# Mutating a nanobody against a carboxymuconolactone decarboxylase family protein

Target, a carboxymuconolactone decarboxylase family protein from Actinoplanes: METAYGLTRPTFDDARDAVHRVHGPDGPDVWRELAKSAGLTGTEPDAVDRLLPLMTAADPTTRLCAVALQIRITSYDCLAAAHLEIRSQT

Starting nanobody, numbered sequentially along the chain: QVQLVESGGGLVQPGGRLRLSCAASGFTLPILGMQWYRQSPGTERELVAAIILINDQIDYGDSVKGRFTISRDNAKTTVYLEMNSLKPEDTATYYCSALDEFDYYWGRGTQVTVSS

Predicted starting complex, target first:
């Protein structure tokens, strides 16, 4: 289930990459503290979903990442749900 | 190519009202969300309002809840920010942003100044 109408669901790795990108040289340190405080390794089911509240509560730059990721996740989930509804109406 | 153009900023007295607009153009993929951020000199950008365009789910920054309203046009290419009960603390450059699946885009900003 990698796509819904051409969208992919953001992952824990996508969140890591976003934090690294917006924080530049500080990215690895910001990410390490964030993942540590969340208690996540990235292998958990719903890892990215469990991370978002902590990103939202963090510094303003990390919050920007959380807003963008949440929009992508919600858009994907809505499209995936619509796809299942259409298929059930054979 | 991709453009976000903000308008509607200006000088207003405390307690006043303004309406900001942000027009999106040049997107080749569906726009998934549009947002308003603001920044004062010496501070980090902060979320003001966000809308998820597929389902109109809206979120506001705590400092503006109940005073500001985000909305969009039927074509989902323009978003608005209705700002009521403006305070000096709302003085900032207001930025529109938008995203598709791959990228996050910013407008150039519009200045809002709330002063007596």
């Amino acid at each position: 289930m990698e796509t819904a109408y051409g969208l992919t669901r953001p992952t824990f790795d996508d969140a890591r990459d976003a934090v690294h990108r917006v924080h530049g040289p500080d990215g690895p340190d910001v990410w390490r503290e964030l993942a540590k405080s969340a208690g996540l390794t990235g292998t958990e089911p719903d890892a990215v979903d469990r991370l978002l509240p902590l990103m939202t509560a963090a510094d303003p730059t990390t919050r920007l990442c959380a807003v963008a990721l949440q929009i992508r996740i919600t858009s994907y989930d809505c499209l995936a749900a619509a796809h299942l509804e259409i298929r059930s109406q054979t | 190519q991709v453009q976000l153009v903000e308008s509607g900023g200006g000088l207003v007295q405390p307690g006043g009202r303004l309406r900001l607009s942000c027009a999106a153009s040049g997107f080749t993929l569906p726009i998934l969300g549009m947002q308003w951020y603001r920044q004062s000199p010496g501070t980090e950008r902060e979320l003001v309002a966000a809308i998820i365009l597929i389902n109109d789910q809206i979120d506001y920054g705590d400092s503006v809840k109940g005073r500001f309203t985000i909305s969009r046009d039927n074509a989902k290419t323009t978003v608005y920010l209705e700002m009521n009960s403006l305070k000096p603390e709302d003085t900032a450059t207001y930025y529109c942003s938008a995203l598709d699946e791959f990228d996050y885009y910013w407008g150039r900003g519009t200045q809002v100044t709330v002063s007596s």

All structures and binding outcomes here are computed predictions, not measurements.

## Round 1

The starting nanobody is the first parent, and it receives L32→T + I52→F. Its L32, in CDR1, rests against target L7, R72 and S75, while I52, in CDR2, meets target I71 and T74.

The variant is predicted to bind far more weakly, with no reliable placement on the target. Threonine may offer too little nonpolar surface, or phenylalanine too much bulk.

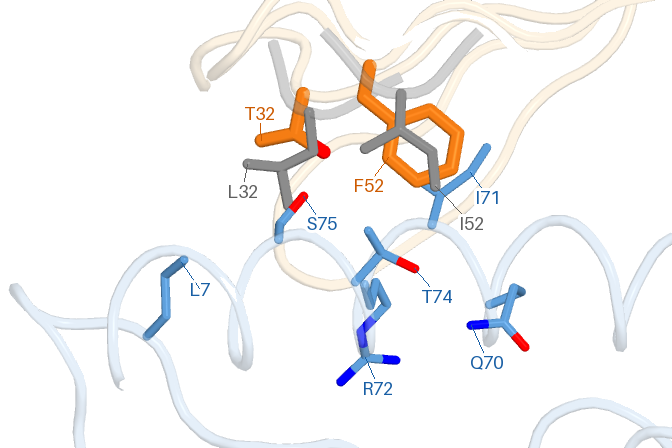
L32→T + I52→F near target L7, I71, R72, T74 and S75, with old side chains gray, new ones orange and target residues blue. In every panel, a dashed line is a polar contact in that particular model; only those that persist from model to model count as bonds in the text.

## Round 2

L32→D + L99→R replaces two leucines: L32, beside target L7, R72 and S75, and CDR3's L99, against the helical target residues A68, I71 and R72.

This pair underperforms badly in silico, and its position is uncertain. Burying charges where leucines sat is probably costly.

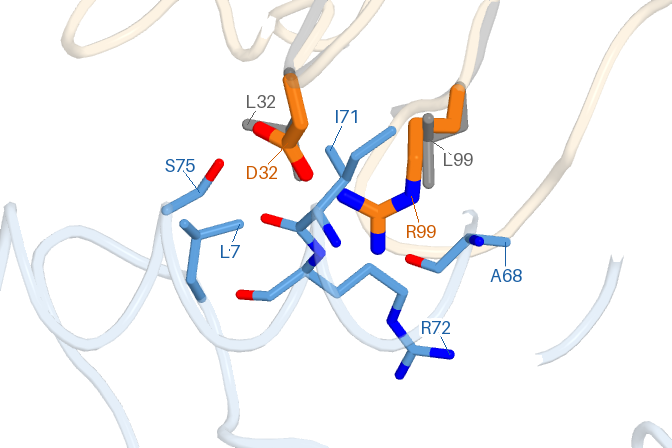
L32→D + L99→R, overlaid on the parent's pose, with target L7, A68, I71 and R72.

## Round 3

L99→M + Y104→F alters CDR3, where L99 covers target A68, I71 and R72, and Y104 grazes target L64 and A68.

Predicted binding is much weaker, and no dependable complex emerges. Both mutations are conservative, so leucine's branched shape or tyrosine's hydroxyl may matter.

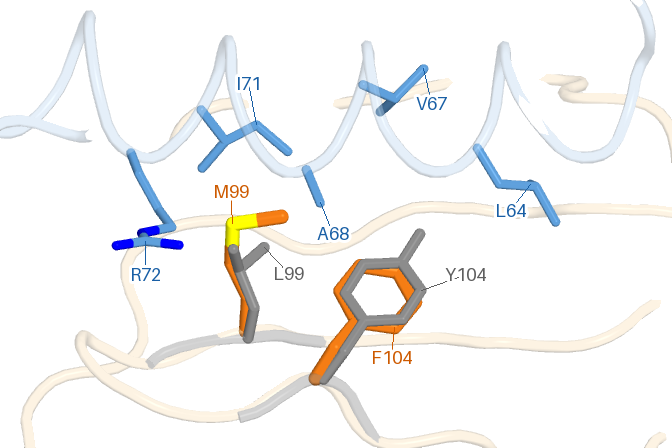
L99→M + Y104→F, overlaid on the parent's pose, with target L64, A68, I71 and R72.

## Round 4

A50→V + N55→S falls in CDR2. A50 has no consistent partner, and N55 leans on target C78.

The parent far outperforms this variant in silico. Its binding mode is unresolved, but valine might crowd its neighbors, or serine fall short of target C78.

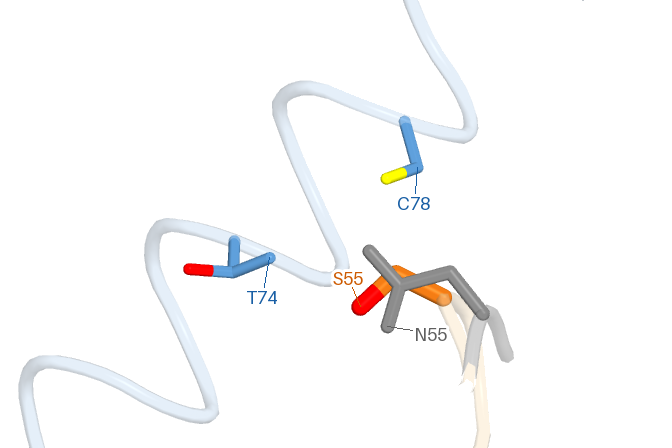
N55→S, overlaid on the parent's pose, with target T74 and C78.

## Round 5

L32→M + Q35→W + L99→Y surrounds one target helix. Q35, in CDR1, touches target I71, while both leucines reach target R72.

Modelled binding weakens sharply, leaving no trustworthy pose. Two new aromatic rings may overcrowd target I71, though the mutations cannot be judged separately.

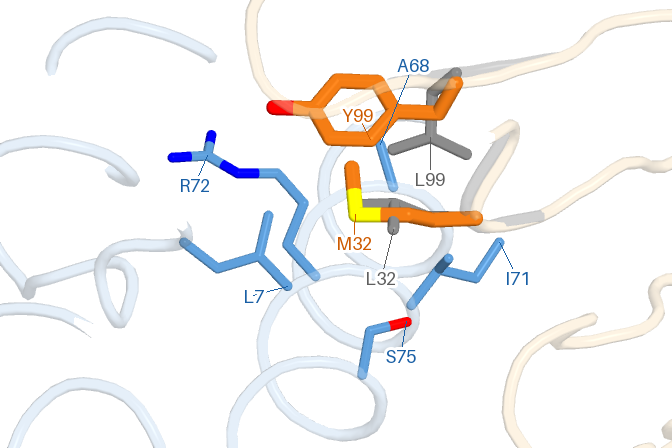
L32→M and L99→Y, overlaid on the parent's pose, with target L7, A68, I71 and R72.

## Round 6

L32→Y + I54→A changes the leucine beside target L7, R72 and S75, and a CDR2 isoleucine spanning target S75, C78 and L79.

The result is far worse in silico, with no settled orientation. Alanine likely gives up hydrophobic contact, and tyrosine may be too large.

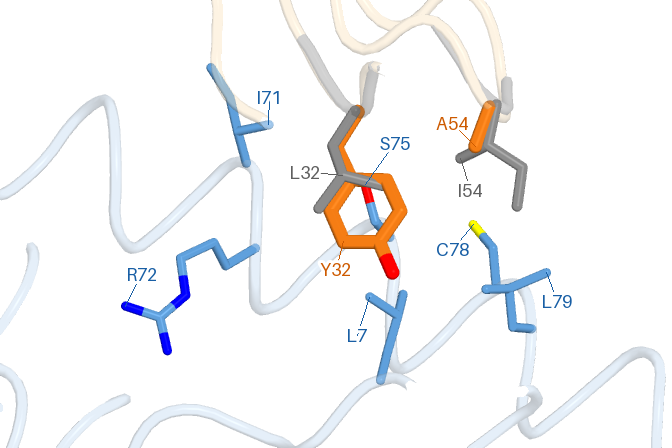
L32→Y + I54→A, overlaid on the parent's pose, with target L7, S75, C78 and L79.

## Round 7

G33→S + I52→F + Q57→F enlarges three side chains. G33 skims target I71, I52 contacts target I71 and T74, and Q57 brushes target T74.

The variant is expected to bind much more weakly and cannot be placed reliably. Added bulk may hold the loops away from the helix.

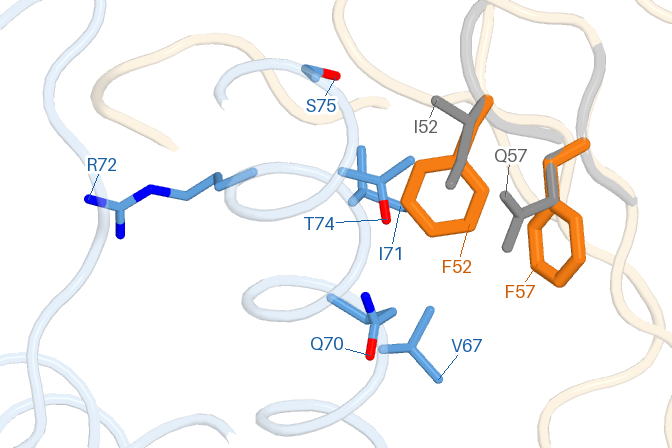
I52→F and Q57→F, overlaid on the parent's pose, with target Q70, I71 and T74.

## Round 8

L32→Y + G33→T changes CDR1 neighbors, the first against target L7, R72 and S75, the second just reaching target I71.

It underperforms heavily in silico, without a credible pose. Tyrosine may not fit, or the loop may need glycine's small size and flexibility.

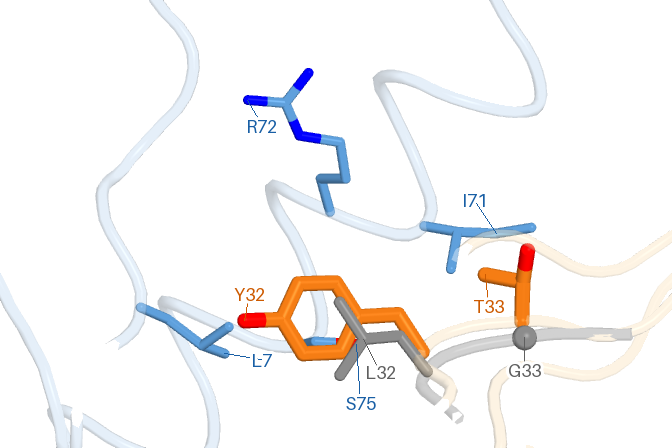
L32→Y + G33→T, overlaid on the parent's pose, with target L7, I71, R72 and S75.

## Round 9

I52→L + I58→T returns to CDR2. I52 lies against target I71 and T74, whereas I58 makes no lasting contact.

Computed binding drops steeply, and the interface becomes uncertain. Isoleucine's branching may matter at 52, or I58 may support the nanobody's own fold.

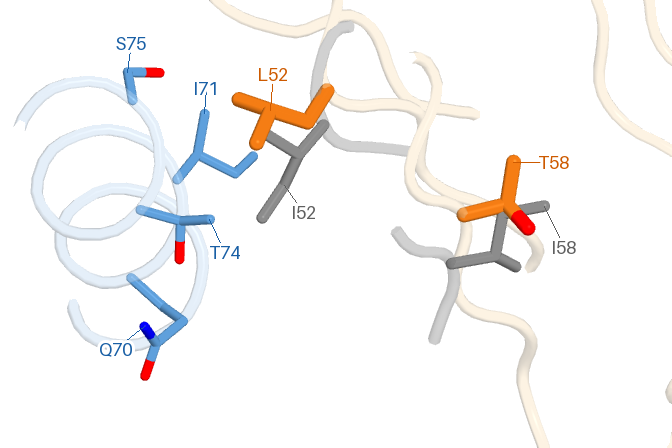
I52→L + I58→T with target Q70, I71, T74 and S75.

## Round 10

L32→F + L99→R replaces both leucines flanking target R72; L32 also meets target L7, and L99 target A68 and I71.

Much weaker binding is predicted, with no convincing complex. The new arginine could repel target R72, and the ring could add crowding.

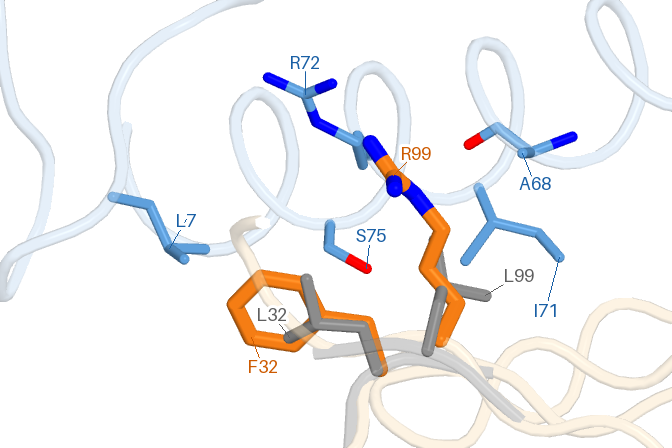
L32→F + L99→R, overlaid on the parent's pose, with target L7, A68, I71 and R72.

## Round 11

L32→M + E101→T changes the leucine at target L7, R72 and S75, and a CDR3 glutamate that touches target L7 and hydrogen-bonds to target T8, including its backbone.

This variant far outperforms the parent in silico and replaces it. M32 keeps target L7 and S75. T101 keeps target L7 and trades the T8 bonds for a backbone hydrogen bond with target R72.

Elsewhere, binder I52 gains target Q70, and binder D59 forms a salt bridge with target R63. Binder I54 loses target S75, and binder E44 nears the like-charged target D59. A small, neutral residue at 101 may let the whole nanobody seat better, although neither mutation is tested alone.

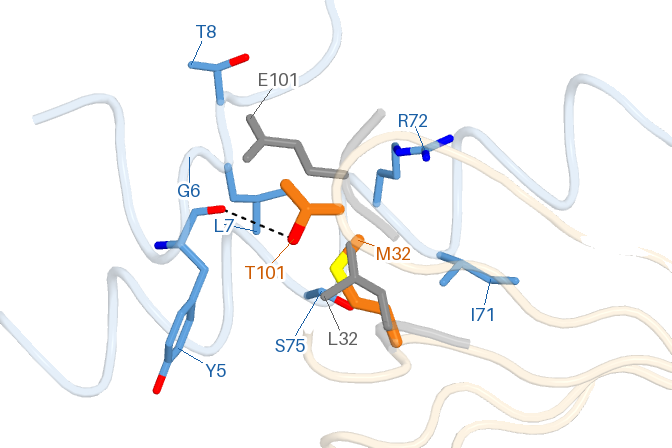
L32→M + E101→T with target L7, T8, R72 and S75.

## Round 12

The new parent receives I54→K + D59→G + T101→N. I54 covers target C78 and L79, CDR2's D59 pairs with target R63, and T101 engages target L7 and R72.

The variant is predicted to bind far more weakly, its placement unclear. Glycine cannot form the salt bridge, and the other mutations likely sacrifice nonpolar contact.

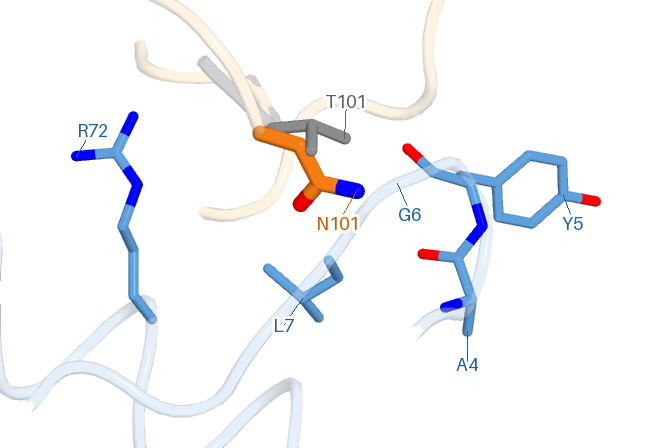
T101→N, overlaid on the parent's pose, with target Y5, L7 and R72.

## Round 13

M32→L + D59→Q + D100→E touches all three CDRs. M32 meets target L7 and S75, D59 pairs with target R63, and D100 has a backbone hydrogen bond with target R72.

In silico it underperforms by a wide margin and finds no reliable pose. Leucine has fitted at 32 before, so the neutralized salt bridge or the longer residue at 100 seems likelier to be responsible.

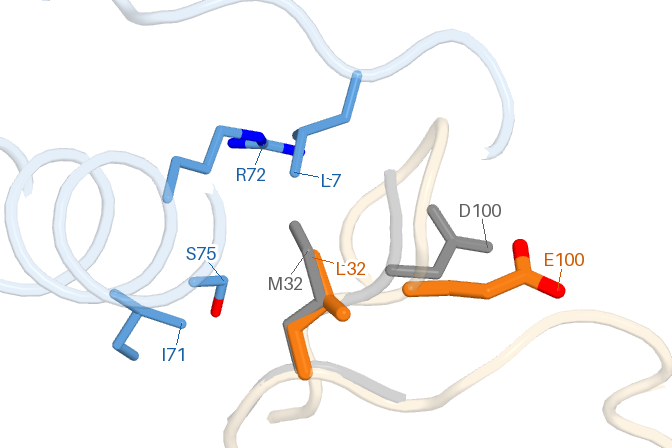
M32→L and D100→E, overlaid on the parent's pose, with target L7, R72 and S75.

## Round 14

In A50→V + L99→M + F102→Y, A50 now grazes target V67, L99 covers target A68, I71 and R72, and CDR3's F102 skims target G6 and R72.

Modelled binding is much weaker, with no dependable interface. V50 and M99 each appeared in an earlier loss, so either may disturb the fit against the helix.

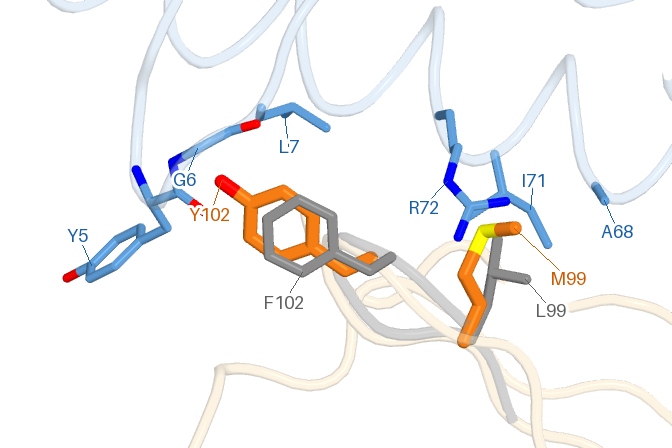
L99→M and F102→Y, overlaid on the parent's pose, with target G6, A68, I71 and R72.

## Round 15

P30→L + Y104→L changes a CDR1 proline with no regular partner and a tyrosine that brushes target L64.

The variant substantially underperforms in silico. L30 just reaches target L79, and L104 still brushes target L64. Binder I54 regains target S75, but I52 loses target Q70. Target R63 loses both its salt bridge with binder D59 and a backbone hydrogen bond with binder Y60. Removing the rigid proline may reshape CDR1 and shift the nanobody.

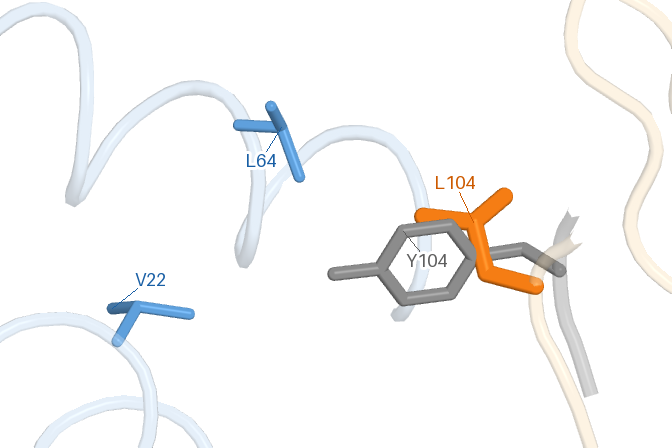
Y104→L with target V22 and L64.

## Round 16

I54→K + F102→L replaces the isoleucine on target C78 and L79 and the ring lightly touching target G6 and R72.

Predicted binding falls far below the parent's, and the pose is uncertain. As in round 12, lysine may suit this nonpolar patch poorly, though L102 could contribute.

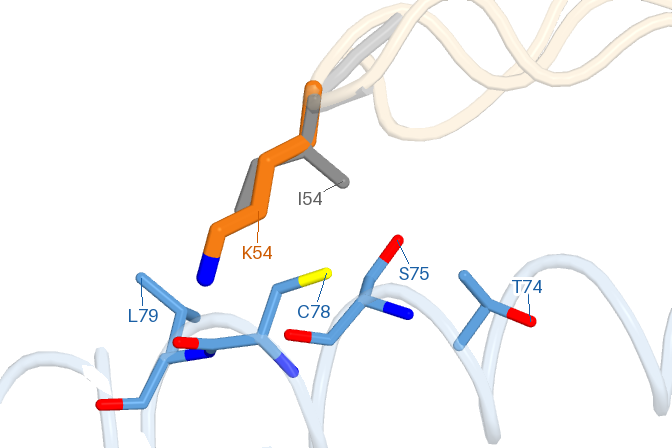
I54→K, overlaid on the parent's pose, with target S75, C78 and L79.

## Round 17

M32→L + F102→Y + Y104→L changes the methionine at target L7 and S75, plus two aromatics with faint contacts: F102 with target G6 and R72, and Y104 with target L64.

This combination is predicted to bind more tightly and becomes the parent. L32 keeps both partners and adds target Y5. Y102 only grazes target R72, L104 only grazes target L64, and binder D100 loses its backbone hydrogen bond.

Better contact with the target's N-terminal loop may explain the gain, but no mutation is isolated. All three appeared in losing variants, so a loss does not condemn every mutation in it.

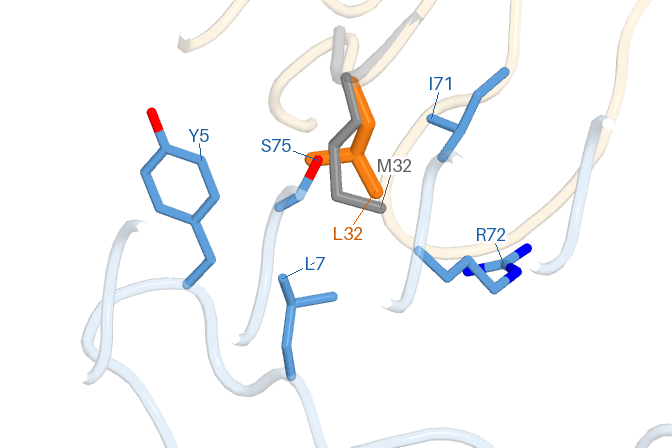
M32→L with target Y5, L7, R72 and S75.

## Round 18

P30→E + T101→E changes two residues that now rest on target Y5, with T101 also touching target L7.

The variant underperforms severely in silico and has no reliable placement. Two carboxylates probably suit this largely nonpolar surface poorly, and losing proline may loosen CDR1.

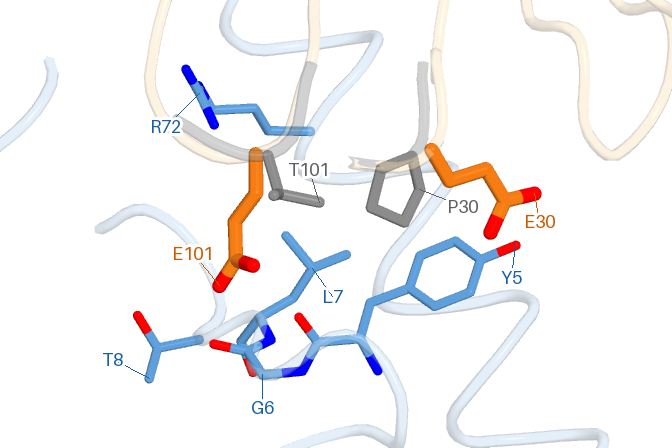
P30→E + T101→E, overlaid on the parent's pose, with target Y5, L7 and T8.

## The final design

The best design comes from round 17 and carries E101→T + F102→Y + Y104→L, with L32 restored. It has a confidently modelled interface and is predicted to bind far more tightly than the starting nanobody.

Final sequence: QVQLVESGGGLVQPGGRLRLSCAASGFTLPILGMQWYRQSPGTERELVAAIILINDQIDYGDSVKGRFTISRDNAKTTVYLEMNSLKPEDTATYYCSALDTYDLYWGRGTQVTVSS

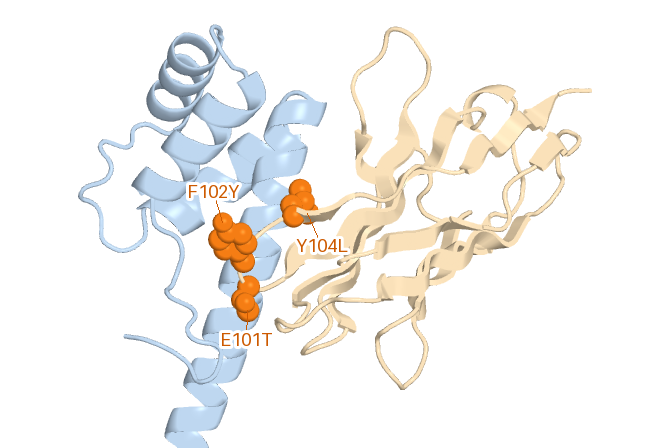
The final complex, with the target pale blue, the binder pale orange and side chains that differ from the start as orange spheres.

## What this target wants

The predictions favor medium-sized aliphatic side chains along the target's helical face: binder L99 on A68, I71 and R72, I52 on Q70, I71 and T74, and I54 on C78 and L79. Binder Q35 and N55 add contacts with target I71 and C78. From the framework, Y37 and W106 cover target L64, L47 meets target V67, and E44 and E46 meet target P60.

Beside the target's Y5 and L7, the predictions favor binder P30, leucine or methionine at 32, and small, neutral threonine at 101. An aspartate at binder 59 complements target R63. Positions 102 and 104 make little contact and allow some variation.

Mutations always came in groups, so individual preferences remain inferences. The computed outcomes argue against charges at binder 30, 32, 54, 99 or 101, aromatic rings at 32, 35, 52 or 99, added bulk at 33 or 50, and removal of the charge at 59.